Q: The target is a PilZ domain-containing protein from Solibacillus.

Target sequence: MAFKRTEGFRFTFGIPIEANFTELINGKQEQLEVVKYPCEIIDVSPHGMKMFSSREIGENNNNLVQLELEFILDEVLIKAIGDIVWKKKYGDKFQYGLIFENQPGIEELIVSELKVRRRKEVGRK

Starting antibody Fv: VH: QVQLVQSGAEVKKPGASVKVSCKASGYNIKYYLMNWMRQAPGQGLEWMGWIYGDLDYAKYADKFQGRVTFTLDTSISTAYMELSRLRSDDTAVYYCARSSPTSSDDVYWGQGTLVTVSS VL: DVVMTQSPLSLPVTLGQPASISCRSSQSLVTSLGNNQLHWYLQKPGQSPQLLIYKASNRASGVPDRFSGSGSGTDFTLKISRVEAEDVGVYYCMQSLGGLYTFGQGTKLEIK

Predicted structure:
């Protein structure tokens, strides 16, 4: 009987991964991919991530604000939409915790890309 | 076979604290949200917040911020809710409920714990 | 803060007749992925709440097809096509936007 591998771990990077995000306003037809901001991914699980950014992401009255994260773990560009669940200030940067909104196949894609990445990292050493 | 079993009923005096336990079985509590709700006698359901072990974070509804604390003990698969500075209007049935961070249909409730606050 | 308003708060129904419950939110519940973060629960007398409908229109496992949900944005409806004695209880809508949850006031369904 195999594990449910998509639910069992959080992967922390030795060197944070450079990535981008966009801020999405409720009803995504209104503002898609207007401005991309840089971020650094500290860790990722199939369900969410922790990241740093110098961008302070604020509240938007009467509108839901979500993030679309764009990142590469091995070769595939992953686009994940999520909600900020906490913010913490670290000097002139902010650390954010995010939970992904349910997307078909996103959990399996994150896991498969991490496995290949890990294999390549071990092979270089 | 997910199951949540809560601690028994409690009677407290105003100004005291109460700690309700929720023992989980059939899954790893670190990787799911554990929600807390309450329901005063004859009243509707009220969300108090959740704790998420995977992000090591608890989120509290504004009404309870500063009075409630959620904790997890993953070694015994148990979540705790502690409410301090109790008032008579804190008399309610308190529920734990597991939800998936990503799936809306994956919800399980405990049986409820009556907390009575009276002098 | 999202405010959830249910109507009616008390719903006496004759056995075998349809029933309808309305839920309105103070803001849109649609996410950037197009999901309505609106759910319906039933609390039968003496029991914990149980999920009936998730994401506005999807029946939870084991829920009879006489229950249906509809609506989008700010206006949502739960319908029971033929009320049975076992349907007695309090019905709640609940929103889940951004990891913050809010219940409606509840609708008490009774057989008259």
């Amino acid at each position: 009987m195999a594990f449910k591998r998509t639910e069992g771990f959080r992967f922390t990077f030795g060197i944070p991964i450079e990535a981008n995000f966009t801020e999405l306003i409720n009803g995504k037809q209104e503002q898609l991919e207007v401005v991309k901001y840089p971020c650094e991914i500290i860790d990722v699980s199939p369900h969410g991530m922790k990241m740093f950014s110098s961008r302070e992401i604020g509240e938007n009255n009467n509108n839901l604000v979500q993030l679309e994260l764009e990142f590469i773990l091995d070769e595939v560009l992953i686009k994940a939409i999520g909600d900020i669940v906490w913010k913490k200030k670290y000097g002139d940067k902010f650390q954010y915790g995010l939970i992904f909104e349910n997307q078909p196949g996103i959990e399996e894609l994150i896991v498969s890309e991490l496995k290949v990445r890990r294999r390549k990292e071990v092979g270089r050493k | 076979q997910v199951q949540l079993v809560q601690s028994g009923a409690e009677v407290k005096k105003p100004g005291a604290s109460v700690k309700v336990s929720c023992k989980a079985s059939g899954y790893n509590i670190k990787y799911y949200l554990m929600n807390w709700m309450r329901q005063a006698p004859g009243q509707g359901l009220e969300w108090m917040g959740w704790i998420y072990g995977d992000l090591d974070y608890a989120k509290y509804a504004d009404k309870f911020q500063g009075r409630v604390t959620f904790t997890l003990d993953t070694s015994i698969s148990t979540a705790y809710m502690e409410l301090s500075r109790l008032r008579s209007d804190d008399t309610a049935v308190y529920y734990c409920a597991r939800s998936s961070p990503t799936s809306s249909d994956d919800v399980y409730w405990g049986q409820g714990t009556l907390v009575t606050v009276s002098s | 803060d999202v405010v959830m308003t249910q109507s009616p708060l008390s719903l006496p129904v004759t056995l075998g007749q349809p029933a309808s419950i309305s839920c309105r939110s103070s803001q849109s519940l649609v996410t950037s992925l197009g999901n309505n973060q609106l759910h319906w629960y039933l609390q039968k007398p003496g029991q914990s709440p149980q999920l009936l409908i998730y994401k506005a229109s999807n029946r939870a496992s084991g829920v009879p097809d006489r229950f249906s949900g509809s609506g989008s944005g700010t206006d949502f409806t739960l319908k029971i096509s033929r009320v049975e004695a076992e349907d007695v209880g309090v019905y709640y809508c609940m929103q889940s936007l951004g990891g913050l949850y809010t219940f409606g006031q509840g609708t008490k369904l009774e057989i008259k």

A: Every structure and every effect on binding discussed here comes from computation rather than measurement.

Q: The first trial pairs H:T102Y with L:Q37H (H: and L: mark the sequentially numbered heavy and light chains; target residues have no prefix). What happens?

A: It ranks far worse than the starting design, which remains the parent. H:Thr102 in CDR-H3 lies against His47, Phe100 and Asn102 and hydrogen-bonds to Glu107, while L:Gln37 in CDR-L1 only grazes Glu101. The variant has no reliable pose, so crowding by the larger tyrosine is only a possibility.

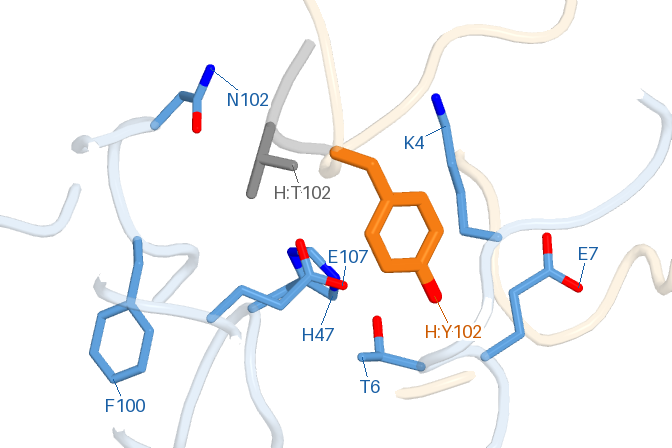
H:T102Y near His47, Phe100, Asn102 and Glu107, with the old side chain gray, the new one orange and target residues blue. The close-ups each come from a single predicted structure, whose polar contacts are dashed; the description keeps to bonds found in a majority of the models.

Q: What about H:Y52R with L:S32D?

A: Predicted affinity is much lower. In the parent, H:Tyr52 in CDR-H2 rests on Ile99, and L:Ser32 in CDR-L1 touches Leu24 and hydrogen-bonds to Gln66. The new contacts are uncertain, but both mutations put a charge beside a hydrophobic residue, where shedding water may be costly.

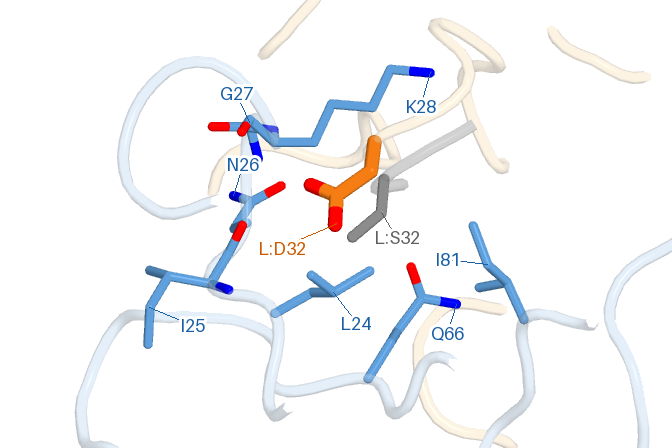
L:S32D laid onto the parent's pose, near Leu24, Gly27, Gln66 and Ile81.

Q: And H:T102L with L:L33I?

A: The pair gives a large predicted loss, with no dependable structure. Leucine cannot supply the hydroxyl that H:Thr102 offers near Glu107. In CDR-L1, L:Leu33 fits against Ile81, Glu101 and Gln103, and isoleucine's earlier branching might spoil that fit. Either mutation could be responsible.

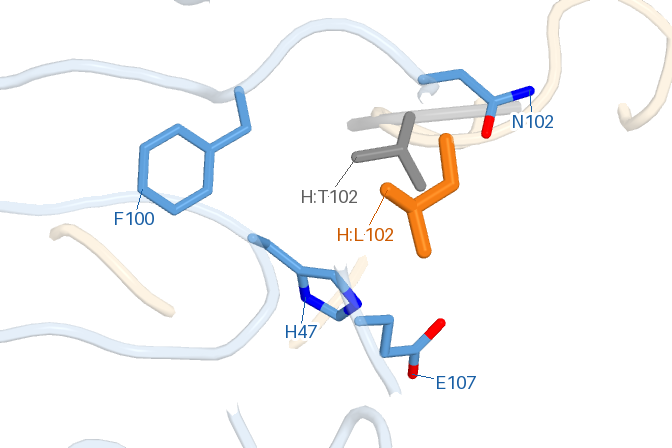
H:T102L beside His47, Phe100, Asn102 and Glu107.

Q: How do H:L55F and H:K59L fare together in CDR-H2?

A: They are inferior to the parent by the score. H:Leu55 contacts Lys50 and Ile99; phenylalanine keeps both and also reaches residues including Arg10, Met49 and Val85. However, H:Leu59 barely meets Val85, losing lysine's hydrogen bond to that backbone. This loss may outweigh the added packing, or the ring itself may fit poorly.

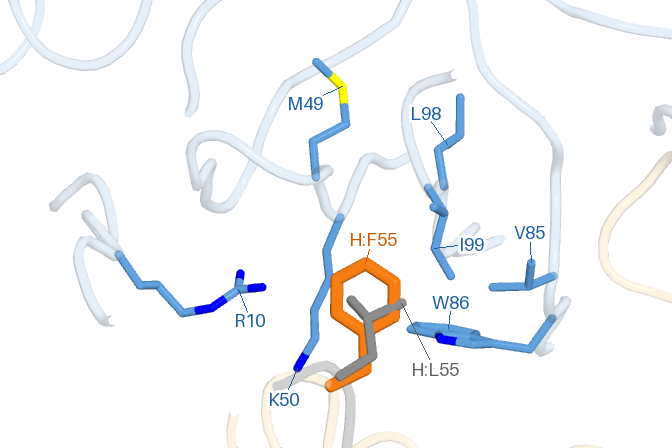
H:L55F among Arg10, Met49, Lys50, Val85 and Ile99.

Q: What does L:S32A do alone?

A: It brings a predicted gain and becomes the parent. Alanine gives up serine's side-chain hydrogen bond to Gln66, keeps the backbone one, and settles against Gly27 and Ile81 in place of Leu24. Elsewhere, H:Thr102 adds packing with Glu107, while H:Tyr31 loses Phe9. A small nonpolar group seems to suit this partly hydrophobic spot better than a hydroxyl.

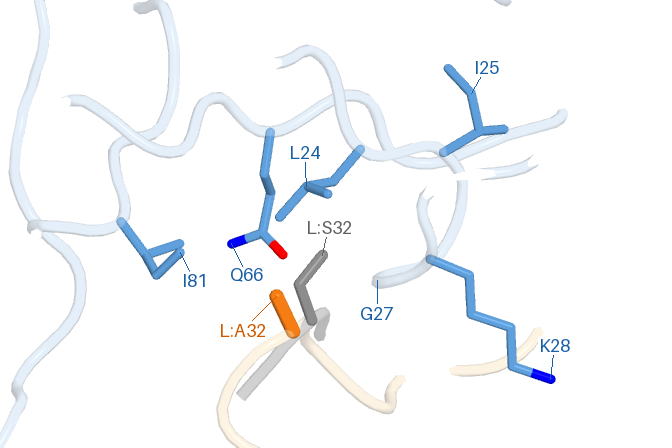
L:S32A with Leu24, Gly27, Gln66 and Ile81.

Q: The next trial combines H:L55N, H:S100Y, H:T102G and L:Q27L. How does it rank?

A: It ranks better, and all four mutations carry forward. In CDR-H3, H:Ser100 has no stable contact, whereas tyrosine lies against Arg5, His47 and Glu107 and hydrogen-bonds to the latter two. H:Gly102 gives up threonine's contacts with His47 and Glu107 but bonds backbone to backbone with Asn102. H:Asn55 loses leucine's packing and only brushes Arg10, and position L:27 in CDR-L1 stays peripheral.

Among other shifts, H:Asp105 gains a salt bridge to Arg5, and H:Asp54 loses its backbone hydrogen bond to Arg10. The new tyrosine is a plausible contributor, but this trial cannot separate the four.

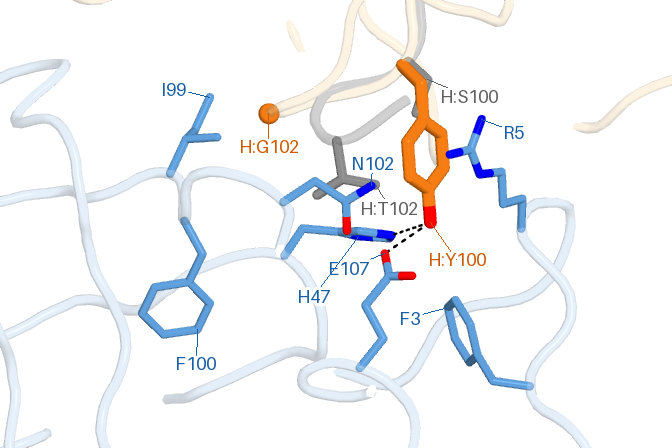
H:T102G and H:S100Y near Arg5, His47, Asn102 and Glu107.

Q: What follows from H:S99N and H:Y100G, plus the reversions L:L27Q and L:A32S?

A: A large predicted loss follows, and the variant cannot be placed with confidence. Glycine removes the ring and hydroxyl that engage His47 and Glu107, and serine undoes the favorable L:Ala32. H:Ser99 in CDR-H3 and L:Leu27 have little or no contact to lose, though their mutations could matter indirectly.

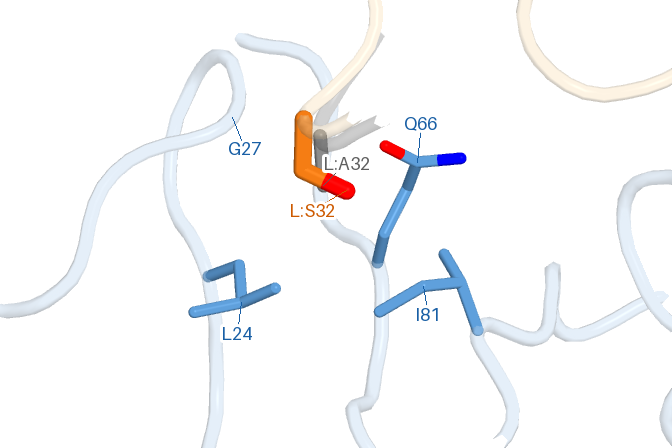
L:A32S superimposed on the parent's pose, beside Leu24, Gly27, Gln66 and Ile81.

Q: How about H:Y27L, H:L33F, H:Y57V and L:V30T?

A: This set is far inferior by the score. In CDR-H1, position H:27 still has no lasting contact, while H:Phe33 presses on Ile99, which leucine only skims. H:Val57 in CDR-H2 still meets Trp86, and L:Thr30 in CDR-L1 remains marginal.

Elsewhere, H:Tyr52 loses Ile99, H:Gly102 loses its bond to Asn102, and H:Asp106 loses a salt bridge to Arg5. Perhaps phenylalanine displaces H:Tyr52, or valine covers tryptophan less well than an aromatic ring does.

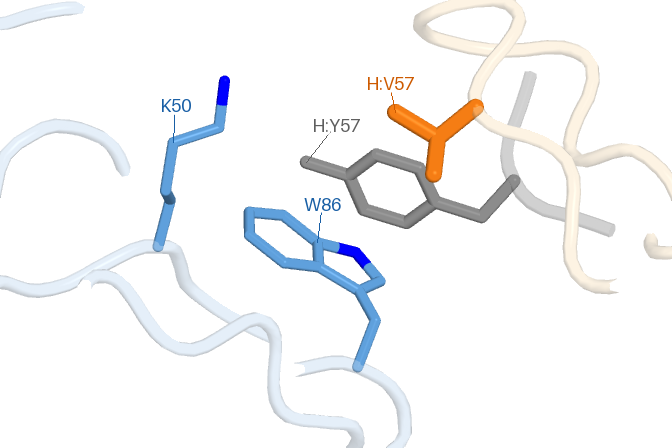
H:Y57V next to Lys50 and Trp86.

Q: And H:K59V, H:Y100Q, H:P101S and L:N35Y?

A: Predicted affinity is far lower. With no trustworthy pose, only the parent's contacts offer clues. H:Lys59 bonds to the Val85 backbone, H:Tyr100 and H:Pro101 both lean on His47, and L:Asn35 in CDR-L1 bonds to Glu101. Several interactions are therefore at risk together, and removing proline may also loosen CDR-H3.

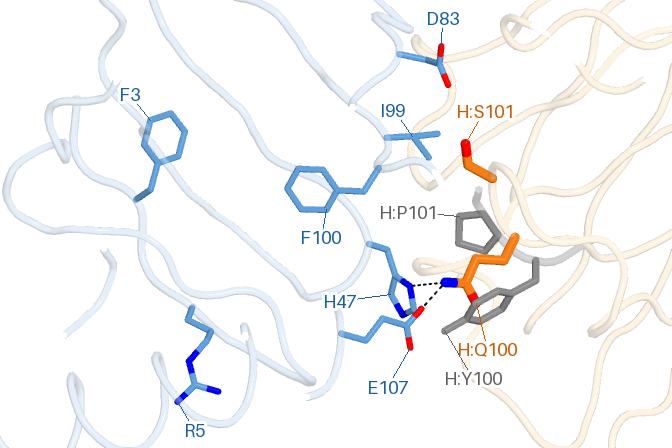
H:Y100Q and H:P101S near Arg5, His47, Ile99 and Glu107.

Q: What is the effect of H:D105E alone?

A: It ranks far worse. The CDR-H3 aspartate forms a salt bridge with Arg5, whereas glutamate makes only glancing contact with Arg5 and Asn102. Since the charge is unchanged, the likely problem is geometry: an extra methylene can carry a carboxylate out of register with its partner.

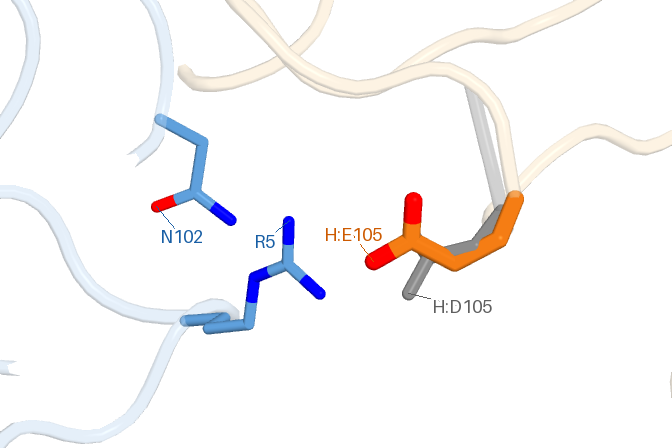
H:D105E with Arg5 and Asn102.

Q: And H:Y32F, in CDR-H1?

A: The score is essentially unchanged, so the parent keeps tyrosine. Phenylalanine preserves the packing against Arg5 and adds Thr6, which H:Tyr27 now touches too. The hydroxyl appears dispensable in this parent, and the extra contacts bring no clear benefit.

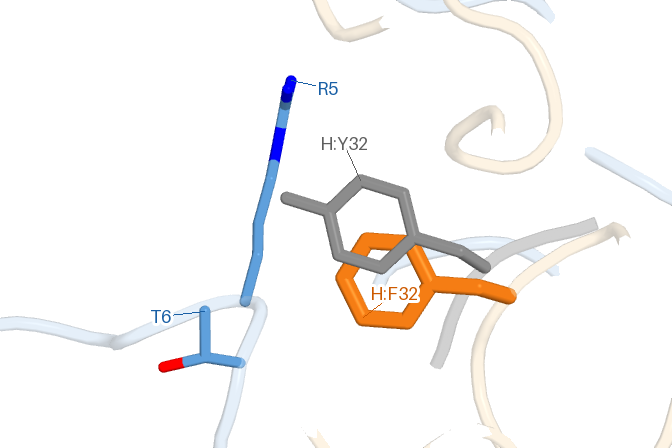
H:Y32F beside Arg5 and Thr6.

Q: What comes of H:Y52N, H:Y100D, L:V30L and L:L33T?

A: The result is a large predicted loss, with the binding pose unresolved. Smaller polar residues replace H:Tyr52 at Ile99, H:Tyr100 at His47 and L:Leu33 at Ile81, probably reducing packing. Aspartate might also repel Glu107. L:Val30 only grazes Asn26 and Leu64 in the parent, so its contacts explain little.

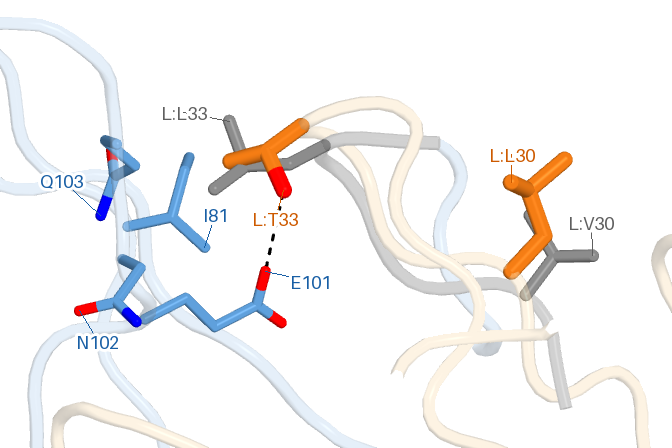
L:L33T and L:V30L, shown with Ile81, Glu101, Asn102 and Gln103.

Q: How does L:L33Y do by itself?

A: It is far inferior by the score, and here a single mutation is responsible. No reliable pose shows why, but leucine's place among Ile81, Glu101 and Gln103 may not accommodate a long, rigid ring. The losses in trials containing isoleucine or threonine here also fit a need for leucine's shape, although those include other mutations.

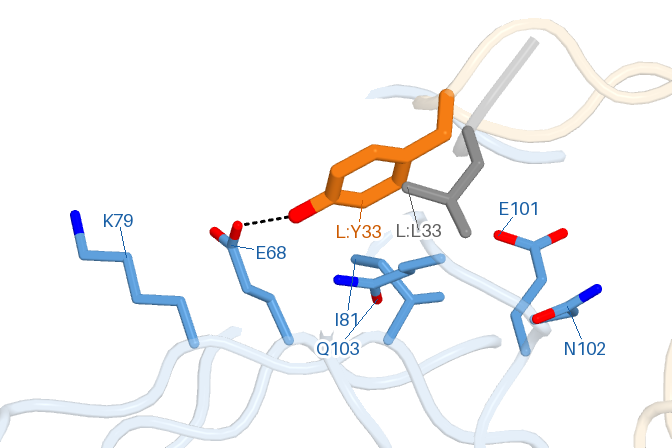
L:L33Y among Glu68, Lys79, Ile81, Glu101 and Gln103.

Q: What about H:Y31H, H:D54G, H:Y100P and L:A32T?

A: Together they rank far worse, and their contacts cannot be assigned. In the parent, H:Tyr31 in CDR-H1 covers Gly8, and H:Asp54 in CDR-H2 forms a salt bridge with Arg10. Glycine removes that charge, proline lacks the reach and hydroxyl of H:Tyr100, and threonine may crowd alanine's space by Gly27 and Ile81. Any of these could contribute.

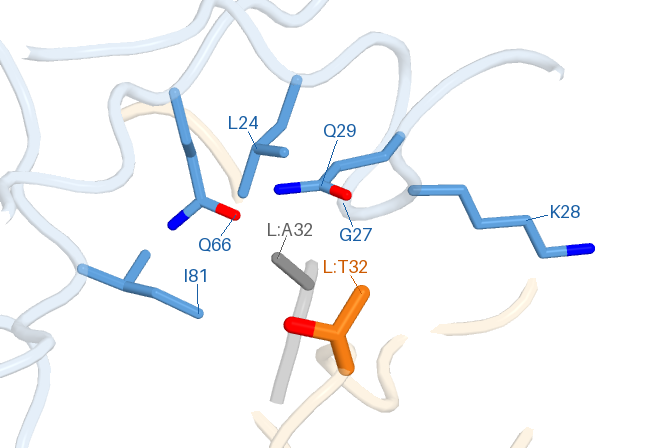
L:A32T near Leu24, Gly27, Gln66 and Ile81.

Q: And H:N55L with L:G99H?

A: Predicted affinity is higher, and both mutations are kept. Restored H:Leu55 rests against Arg10 and Lys50, whose long side chains offer nonpolar surface that asparagine hardly uses. In CDR-L3, L:Gly99 has no steady contact, while histidine hydrogen-bonds to Asp83 and nestles against Asp83, Val85 and Ile99.

H:Asp54 also regains its backbone bond to Arg10, though H:Tyr32 loses its packing with Arg5 and H:Tyr52 a hydrogen bond to His47. Both mutations plausibly help, but neither is isolated.

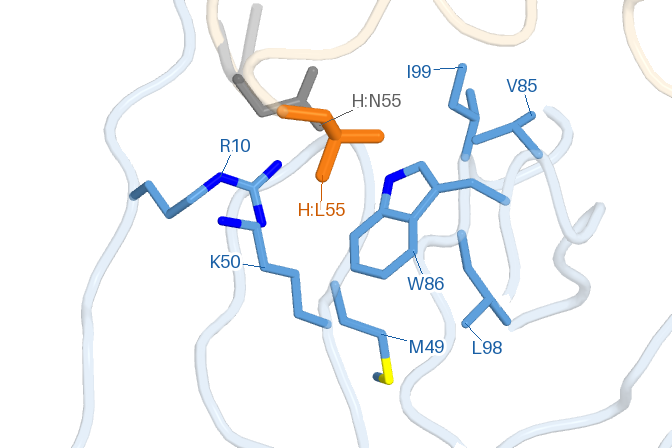
H:N55L with Arg10, Lys50, Val85 and Ile99.

Q: Which design is best overall?

A: The one from that trial, which ranks far better than the start and has a confidently predicted interface. It carries H:S100Y, H:T102G, L:Q27L, L:S32A and L:G99H.

Final sequence: VH: QVQLVQSGAEVKKPGASVKVSCKASGYNIKYYLMNWMRQAPGQGLEWMGWIYGDLDYAKYADKFQGRVTFTLDTSISTAYMELSRLRSDDTAVYYCARSYPGSSDDVYWGQGTLVTVSS VL: DVVMTQSPLSLPVTLGQPASISCRSSLSLVTALGNNQLHWYLQKPGQSPQLLIYKASNRASGVPDRFSGSGSGTDFTLKISRVEAEDVGVYYCMQSLGHLYTFGQGTKLEIK

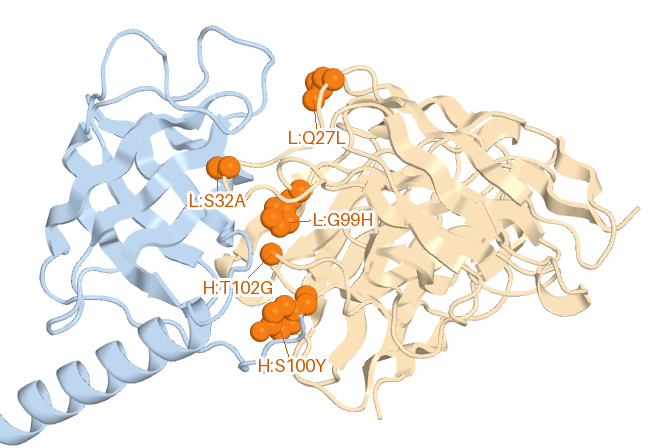
The whole final complex, with the target pale blue, the binder pale orange and side chains that differ from the start as orange spheres.

Q: So what does this target want from a binder?

A: The predictions favor aromatic cover for the strand residues Val85, Trp86 and Ile99, supplied by H:Trp50, H:Tyr57 and H:Tyr52. Around that patch, the best model places acidic H:Asp54 at Arg10, aliphatic H:Leu55 along Arg10 and Lys50, and hydrogen-bond donors at the Val85 backbone (H:Lys59) and Asp83 (L:His99).

In CDR-H3, they favor H:Tyr100 against His47 and Glu107, in combination with H:Pro101 and H:Gly102, whose backbone pairs with Asn102. Aspartate is strongly preferred to glutamate at H:105, although its Arg5 salt bridge is not among the final model's main contacts. In CDR-L1, they favor small, nonpolar L:Ala32 and aliphatic L:Leu33 beside Ile81, with polar L:Thr31, L:Asn35 and L:Gln37 bonding to Glu101.

The clearest mutations to avoid are L:L33Y and H:D105E. With less certainty, since the evidence comes from combined mutations, the predictions also disfavor bulk at H:102, charge at H:52 or L:32, nonpolar replacements for H:Lys59, and giving up the tyrosine at H:100.